# Antibody design against thioredoxin reductase, swap by swap

The target is thioredoxin reductase, possibly just one domain of it: MSKFGELIDVNIPVLLDFFAEESEPSKAMHDVLHDVAAALGDKAKVIKIDVEKNQELTEALRVKGLPTLIVYKDGEMKWRHTGTQDANTLISIIEEYL

The starting antibody Fv, heavy and light chains: VH: EVQLVESGGGLIQPGGSLRLSCAASGLTFSDYAMSWVRQAPGKGLEWVSVLSVKGSTKYAGSVKGRFTISRDNSKNTLYLQMNSLRAEDTAVYYCARLTLMQTYDVWGQGTTVTVSS VL: DIQMTQSPSSLSASVGDRVTITCRASQSVRDFLNWYQQKPGKAPKLLIYAADDLESGVPSRFSGSGSGTDFTLTISSLQPEDFATYYCQQTKSGYPWTFGPGTKVDIK

Structure prediction before any mutation:
């Protein structure tokens, strides 16, 4: 919890992608996130979170469907979405917080 | 069982100071952001302040510059230092645990601050 | 600051009634909206988070809906323990987080 708290409490946007190997929609996000990371570079962080390896965090964030996408900045949740999302939309959202 | 217990309220004259305490138990206290929320008599809830896990603070405009939120993790205690008190600061003061979902899921029962000449 | 309003300010209802309370924000808060229940002399209790998600341990007769600026809390069949004051709260990024003024639900 405190390590995660420090991860999201930074002055650049942090995009989290909650995924599982058994979820085809969540695996489809791999290429989308690659494009987002390429477009934004060091201006944002993109972090994939395997729900099987992070069960306590997944519960704390009430992740019920996959993928779940969350944007944080300065420790505050800026945006949240359950389901897939395209790269252009994610980039546009994150750019509001640069 | 997570419990929060506030203390330090009382009657004070305008311009005076009080320090509120919130003793926490049943949790890993240092893992959670914490807030103060107040409720004036017969009125609704008003957010006062938040202290993040990393130690950053935010305040309502009505208290900024007069109130200071802090914590001592070794004592599992949250504090609110209130200076230059005004009649409009009269309220029940609650401490509350902030979740990653930006909710207050655990509250204390409150401590009453009355500012009156 | 984002101002929150609630309607009605109070209502009287009978056990078994369907009760609807509305909350309006002065600007979009997306789904960053919580609902709390408060009984006299007690601290608030979280009911709904993210506009429509039910907190663990809260009875299924409570539901939330809405997004953006207009939100609704519904109690499908009012029970004796539901007589209380209900507050919405926005938690959109950027403090302060503000509460609605409350809706008091009384016994008819």
């Amino acid at each position: 919890m405190s390590k995660f708290g420090e991860l999201i409490d930074v002055n650049i946007p942090v995009l989290l992608d909650f995924f599982a190997e058994e979820s085809e929609p969540s695996k489809a996000m791999h290429d989308v996130l690659h494009d987002v990371a390429a477009a934004l570079g060091d201006k944002a962080k993109v972090i994939k979170i395997d729900v099987e390896k992070n069960q306590e965090l997944t519960e704390a964030l009430r992740v019920k469907g996959l993928p779940t996408l969350i944007v944080y900045k300065d420790g505050e949740m800026k945006w949240r979405h359950t389901g897939t999302q395209d790269a252009n939309t994610l980039i546009s959202i994150i750019e509001e917080y640069l | 069982e997570v419990q929060l217990v506030e203390s330090g309220g009382g009657l004070i004259q305008p311009g005076g100071s009080l320090r509120l305490s919130c003793a926490a138990s049943g949790l890993t206290f240092s893992d959670y952001a914490m807030s103060w929320v107040r409720q004036a008599p017969g009125k609704g809830l008003e957010w006062v302040s938040v202290l993040s896990v990393k130690g950053s603070t935010k305040y309502a405009g009505s208290v900024k510059g007069r109130f200071t939120i802090s914590r001592d993790n070794s004592k599992n205690t949250l504090y609110l230092q209130m200076n230059s008190l005004r009649a409009e600061d009269t309220a029940v003061y609650y401490c509350a645990r902030l979740t990653l979902m930006q909710t207050y899921d655990v509250w204390g029962q409150g401590t009453t601050v009355t500012v009156s000449s | 600051d984002i101002q929150m309003t609630q309607s009605p300010s109070s209502l009287s209802a009978s056990v078994g009634d369907r009760v609807t309370i509305t909350c309006r924000a002065s600007q979009s808060v997306r789904d960053f909206l919580n609902w709390y229940q408060q009984k006299p002399g007690k601290a608030p209790k979280l009911l709904i988070y993210a506009a429509d998600d039910l907190e663990s341990g809260v009875p299924s007769r409570f539901s939330g809906s809405g997004s953006g600026t207009d939100f609704t809390l519904t109690i499908s069949s009012l029970q004796p323990e539901d007589f209380a004051t209900y507050y919405c709260q926005q938690t959109k990024s950027g403090y302060p987080w503000t509460f609605g003024p409350g809706t008091k639900v009384d016994i008819k």

The site on the target took in the N-terminal stretch from Met1 to Asp9, a patch around Leu61 and Arg62, and the strand from Glu76 to Arg80. Numbering runs sequentially along each chain, and antibody residues are marked heavy or light. Each mutant was built on, and compared with, the best design so far, the incumbent. All structures here, and every gain, loss or tie, were computed rather than measured.

## 1. Heavy Gln102Val

Heavy Gln102, in CDR-H3, lay against target Met77 and hydrogen-bonded to its backbone. The swap was predicted to be deleterious.

Valine kept the packing, but its side chain cannot hydrogen-bond. New bonds elsewhere apparently did not make up for losing a polar partner for the target's strand.

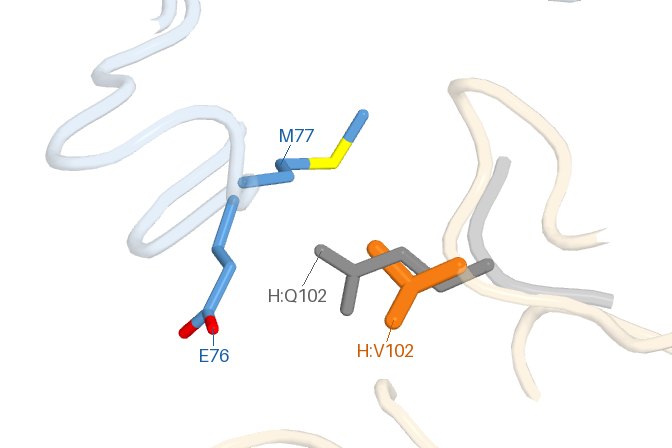
Heavy Gln102Val beside target Glu76 and Met77, with the old side chain gray, the new one orange and target residues blue. Each close-up shows one of several predicted models, with close polar atoms joined by dashes; a bond that most other predictions lack is treated as absent in the text.

## 2. Light Ser93Trp

Light Ser93, in CDR-L3, touched target Lys78 and formed a hydrogen bond with it. Predicted affinity fell.

Tryptophan spread across target Glu76, Lys78 and Tyr97 but lost the bond. A small hydroxyl probably suits this charged surface better than a bulky ring does.

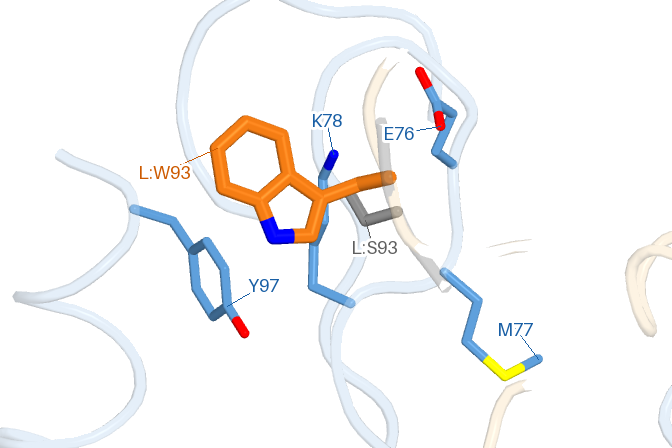
Light Ser93Trp with target Glu76, Met77, Lys78 and Tyr97.

## 3. Light Tyr49Lys + light Tyr95Val

Light Tyr49, a framework residue, rested on target Arg62, while light Tyr95 in CDR-L3 rested on target Glu76. This mutant ranked worse than the incumbent.

Light Val95 made no lasting contact, and light Lys49 put a positive charge beside target Arg62, whose salt bridge shifted from light Glu55 to light Asp53. Repulsion is a plausible cause, though neither swap was tested alone.

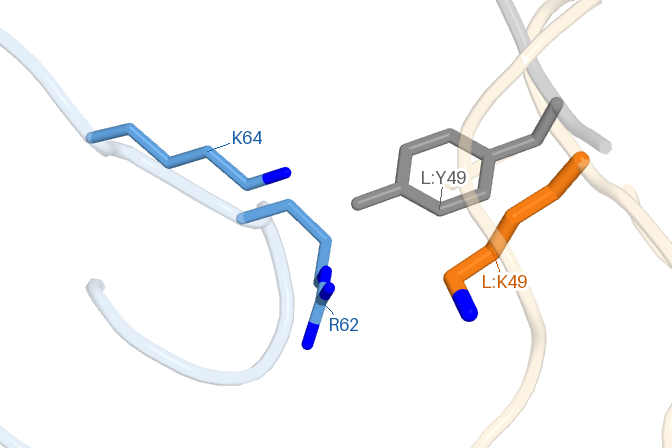
Light Tyr49Lys near target Arg62 and Lys64.

## 4. Heavy Thr103Phe + light Gly94Ser

Heavy Thr103, in CDR-H3, had no stable contact with the target. Light Gly94, in CDR-L3, hydrogen-bonded to target Glu76 through its backbone. The pair was predicted to be beneficial and became the incumbent.

Light Ser94 bonded to both target Glu76 and Lys78, which suits a hydroxyl that can donate and accept. Heavy Phe103 only grazed target Arg62. The serine offers the more visible explanation, but the credit cannot be divided.

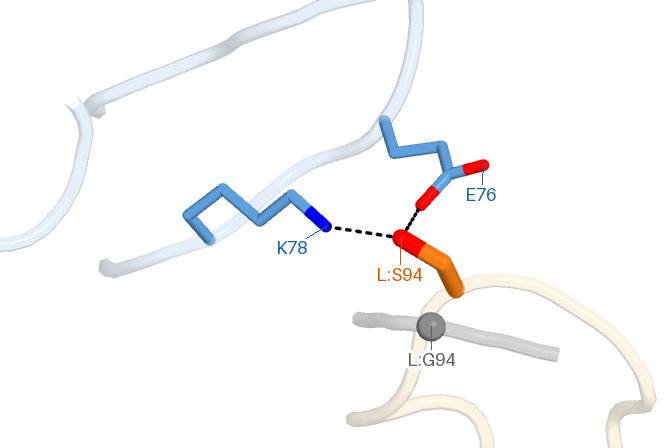
Light Gly94Ser with target Glu76 and Lys78.

## 5. Light Phe32Arg + light Tyr95Arg

Light Phe32, in CDR-L1, covered target Met77, Lys78 and Trp79, and light Tyr95 lay against target Glu76. Predicted affinity fell sharply.

Light Arg32 touched only target Met77, light Arg95 found no steady partner, and light Ser94 lost its bond to target Lys78. A flexible, charged side chain is probably a poor substitute for a flat ring on this partly hydrophobic patch.

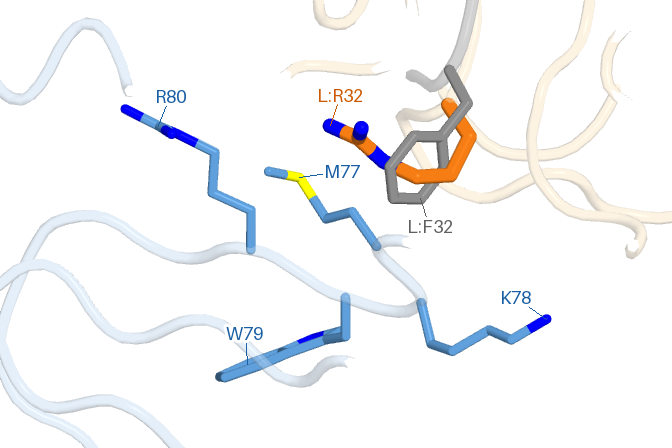
Light Phe32Arg along target Met77, Lys78, Trp79 and Arg80.

## 6. Heavy Lys54Pro + heavy Gln102Thr

Heavy Lys54, in CDR-H2, touched target Asp9 and bonded to its backbone, as heavy Gln102 did with target Met77. The mutant ranked far worse.

The complex could not be modelled with confidence, so its contacts are unknown. Proline may have distorted the loop, and threonine may be too short to replace glutamine, but both ideas are conjecture.

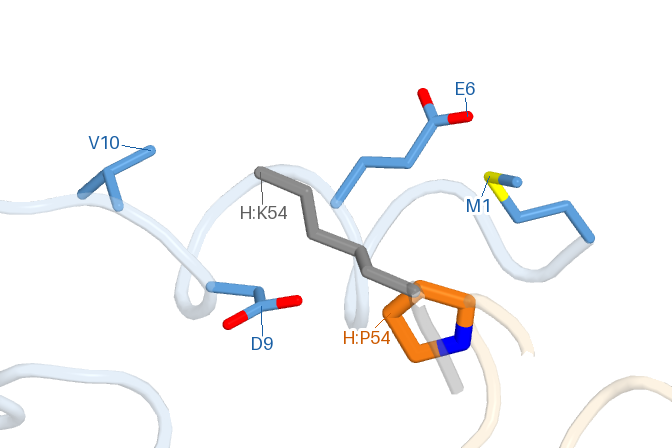
Heavy Lys54Pro with target Met1, Glu6, Asp9 and Val10.

## 7. Light Phe32Leu + light Tyr95Lys

Light Phe32 spanned target Met77 to Trp79, with light Tyr95 on target Glu76. The combination was computed to be unfavorable.

Light Leu32 kept target Met77 and Lys78 but missed Trp79, and light Lys95 held no contact. Heavy-chain bonds to target Ser2 and Asp9 also disappeared. Hydrophobicity alone may not be enough at light position 32, although the second swap clouds that reading.

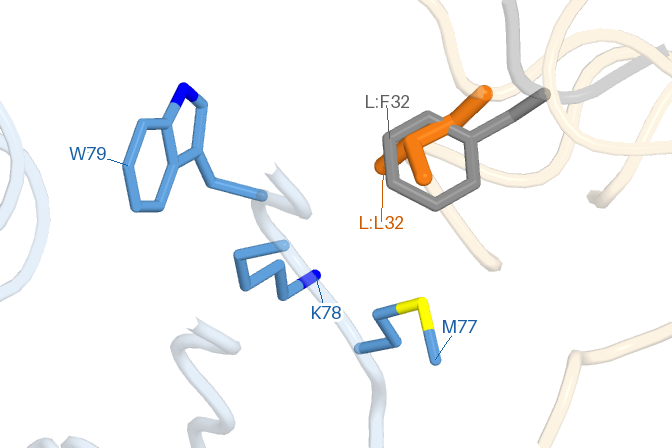
Light Phe32Leu against target Met77, Lys78 and Trp79.

## 8. Heavy Asp31Leu + light Glu55Tyr

In the incumbent, heavy Asp31 in CDR-H1 touched target Met1 and Ser2, bonding to the serine's side chain and backbone. Light Glu55, in CDR-L2, formed a salt bridge with target Arg62. This mutant was expected to be a weaker binder.

Heavy Leu31 merely leaned on target Ser2, and light Tyr55 hardly reached target Arg62. Each swap removed a carboxylate with a polar partner, so either could explain the decline.

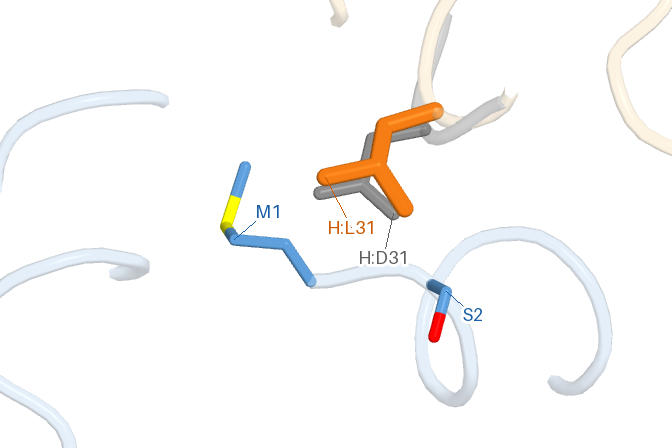
Heavy Asp31Leu beside target Met1 and Ser2.

## 9. Light Ser94Gly + light Tyr95Arg

Light Ser94 bonded to target Glu76 and Lys78, next to light Tyr95 on Glu76. Together, the swaps were predicted to be deleterious.

The restored glycine kept only a backbone bond to target Glu76, and the arginine again failed to pair with that acid. This fits a useful role for the serine without isolating it.

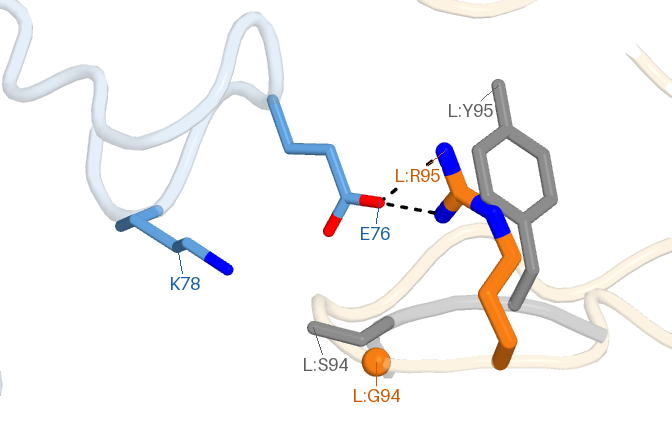
Light Ser94Gly + light Tyr95Arg with target Glu76 and Lys78.

## 10. Heavy Asp31Glu + light Phe32Leu

Heavy Asp31 held target Met1 and Ser2, while light Phe32 lay over target Met77 to Trp79. Predicted affinity went down.

Heavy Glu31 kept the charge yet lost the contacts, suggesting that side-chain length matters there. Light Leu32 again fell short of target Trp79, and heavy-chain bonds to target Asp9 and Tyr72 were lost. Even conservative swaps can disturb a fit.

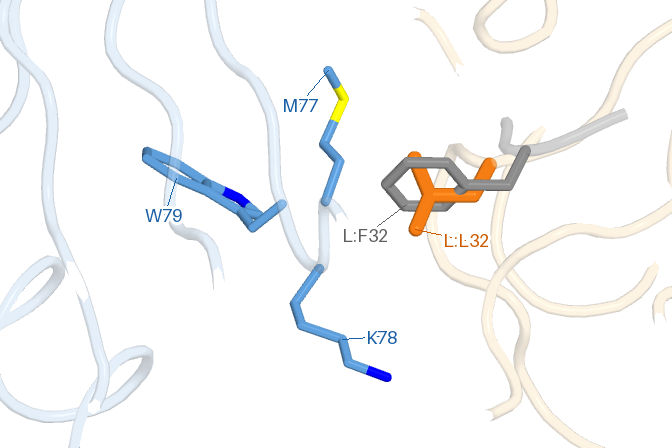
Light Phe32Leu with target Met77, Lys78 and Trp79.

## 11. Heavy Lys54Asn + light Tyr49Asp

Heavy Lys54 touched target Asp9 and bonded to its backbone, and light Tyr49 lay against target Arg62. The mutant ranked below the incumbent.

Heavy Asn54 kept those contacts and added a bond to target Asp9, while light Asp49 formed a salt bridge with target Arg62. These contacts do not explain the result. Losing the tyrosine's packing, or heavy Asp31's contact with target Met1, may have contributed.

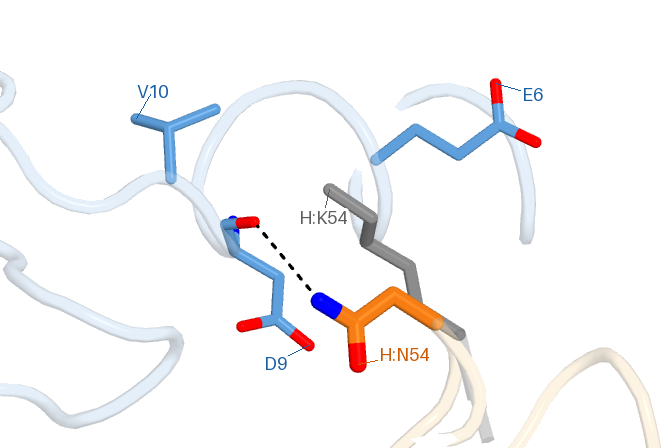
Heavy Lys54Asn near target Glu6, Asp9 and Val10.

## 12. Heavy Phe29Val

Heavy Phe29, in CDR-H1, made no persistent contact with the target. The swap was predicted to be neutral and was not kept.

Valine stayed out of the interface too, which probably explains the tie. Heavy Asp31 lost target Met1, and heavy Lys58 gained a salt bridge with target Glu76. That bridge had also appeared in several losing mutants, so it was no sign of improvement by itself.

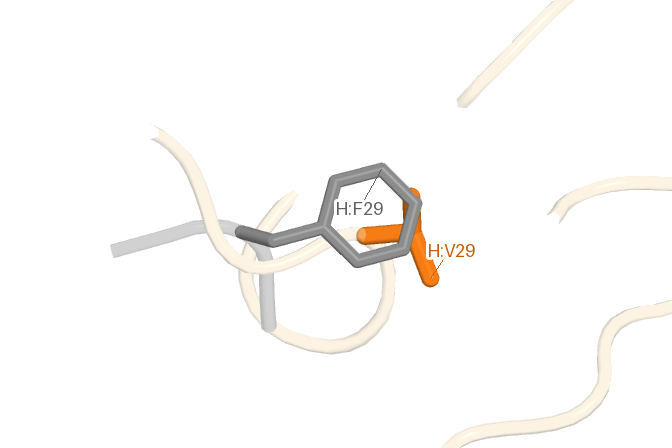
Heavy Phe29Val, with no target residue near enough to draw.

## 13. Light Phe32Tyr

This swap added just a hydroxyl to the ring covering target Met77, Lys78 and Trp79. It was computed to be strongly unfavorable.

Tyrosine bonded to the backbone of target Lys78 and Trp79 but no longer packed on Trp79, and light Ser94 lost its bond to Lys78. Accommodating the hydroxyl probably displaced the ring. As a lone swap, this was the clearest evidence for phenylalanine here.

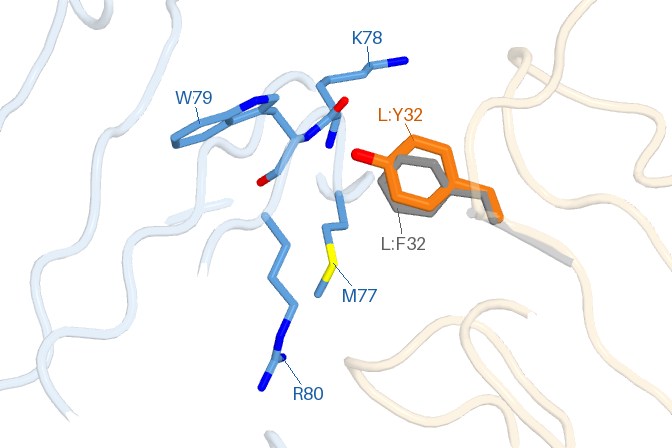
Light Phe32Tyr along target Met77, Lys78, Trp79 and Arg80.

## 14. Light Phe32Asn + light Ser94Tyr

Light Phe32 sat on target Met77 to Trp79, and light Ser94 bonded to target Glu76 and Lys78. The result was expected to be a much weaker binder.

Light Asn32 scarcely brushed target Met77. Light Tyr94 lay on target Glu76 without the serine's bonds, and light Tyr95 lost its contact there. The light chain seems to have given up both hydrophobic cover and polar anchoring.

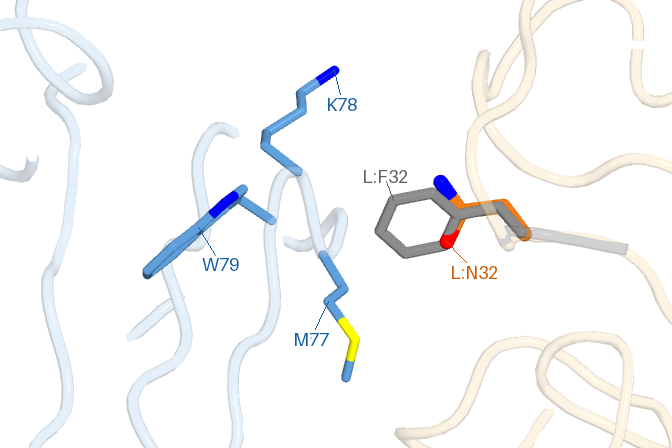
Light Phe32Asn with target Met77, Lys78 and Trp79.

## 15. Heavy Ser52His + light Arg30Ser

Heavy Ser52, in CDR-H2, hydrogen-bonded to target Asp9. Light Arg30, in CDR-L1, only skimmed target Trp79 and Arg80. Predicted affinity rose, and this mutant took over as incumbent.

Heavy His52 packed on target Gly75 and Glu76 and bonded to the latter. Heavy Val53 met target Gly5, and the backbones of heavy Gly55 and Ser56 bonded to target Asp9. Light Ser30 had no steady contact, while heavy Lys54's bond to the Asp9 backbone and light Ser94's to target Lys78 were lost. A better-seated CDR-H2 may explain the gain, though removing a positive charge near target Arg80 could also have helped.

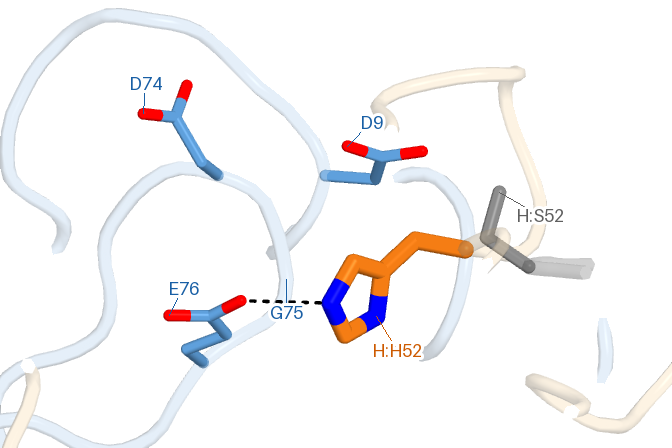
Heavy Ser52His among target Asp9, Asp74, Gly75 and Glu76.

## 16. Heavy Lys54Met + light Phe32His

Heavy Lys54 now lay on target Glu6 and Asp9, bonding to Asp9 through its own backbone. Light Phe32 still covered target Met77 to Trp79. The pair was predicted to be highly deleterious.

Heavy Met54 preserved the contacts, though without a positive charge beside those acids. Light His32 only glanced off the patch. The smaller, more polar ring is the likelier culprit, given the other results at that position.

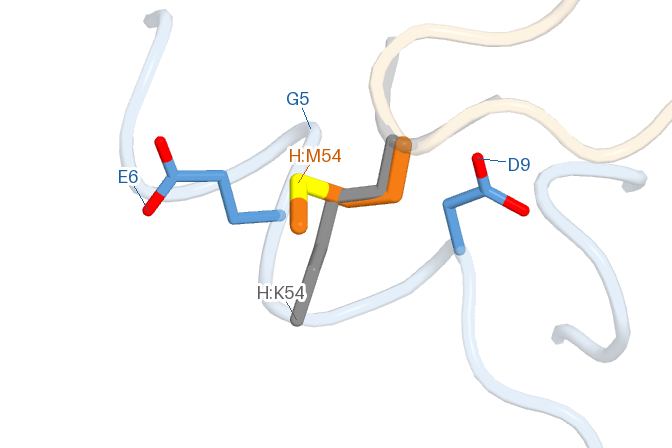
Heavy Lys54Met with target Gly5, Glu6 and Asp9.

## 17. Light Tyr95Gly

In this incumbent, light Tyr95 no longer had a steady contact with the target. The mutant ranked better and became the new incumbent.

Glycine made no contact either, but light Ser94 regained its bond to target Lys78 and heavy Lys58 packed on target Glu76. Heavy Leu100 lost its backbone bond to target Tyr72. Extra room or flexibility may have helped the neighbors settle. Earlier replacements here came with other swaps, while the tyrosine still touched the target, so they are not directly comparable.

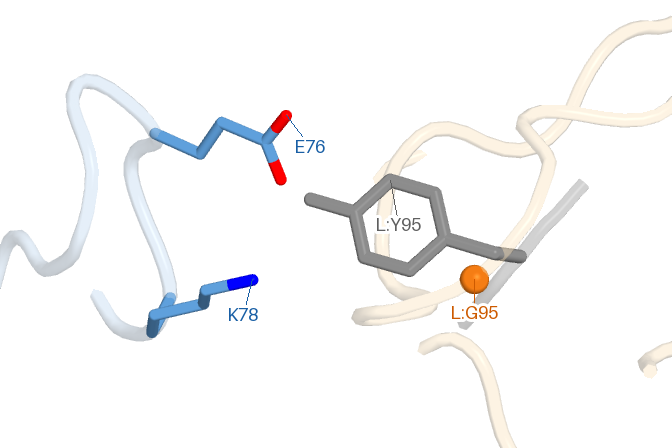
Light Tyr95Gly near target Glu76 and Lys78.

## The final design and what the target wants

The best design carried heavy Ser52His + heavy Thr103Phe + light Arg30Ser + light Gly94Ser + light Tyr95Gly. It ranked far better than the start, with a confidently predicted interface.

Its sequence: VH: EVQLVESGGGLIQPGGSLRLSCAASGLTFSDYAMSWVRQAPGKGLEWVSVLHVKGSTKYAGSVKGRFTISRDNSKNTLYLQMNSLRAEDTAVYYCARLTLMQFYDVWGQGTTVTVSS VL: DIQMTQSPSSLSASVGDRVTITCRASQSVSDFLNWYQQKPGKAPKLLIYAADDLESGVPSRFSGSGSGTDFTLTISSLQPEDFATYYCQQTKSSGPWTFGPGTKVDIK

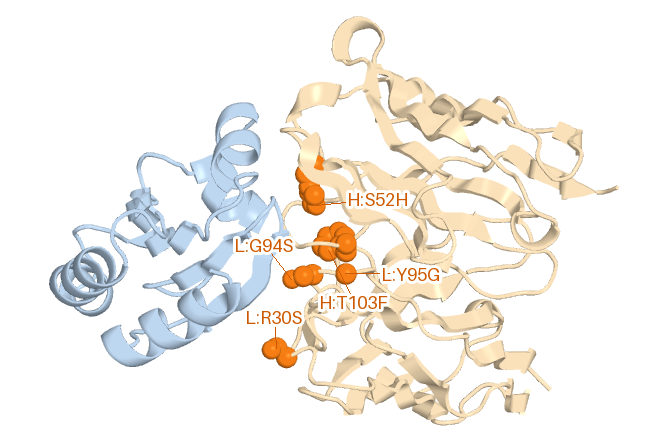
The final complex, with the target pale blue, the antibody pale orange and side chains that differ from the start as orange spheres.

The predictions favored a close fit along target Glu76 to Trp79. That meant phenylalanine at light 32, glutamine at heavy 102 to reach the target Met77 backbone, small hydroxyl side chains at light 93 and 94, and glycine at light 95. Heavy Leu100 and Met101 supplied hydrophobic packing around target Leu61, though neither was varied.

Evidence for the polar contacts came from paired swaps and is less certain. The favored design placed heavy His52 by target Glu76, heavy Lys54 and the CDR-H2 backbone by target Asp9, and heavy Asp31 at the target's N-terminus. Light Tyr49 and Glu55 held target Arg62.

The predictions argued against replacing light Phe32, putting large aromatics at light 93 or 94, and bringing positive charge to target Arg62. Above all, they did not favor trading established packing for an extra hydrogen bond or salt bridge.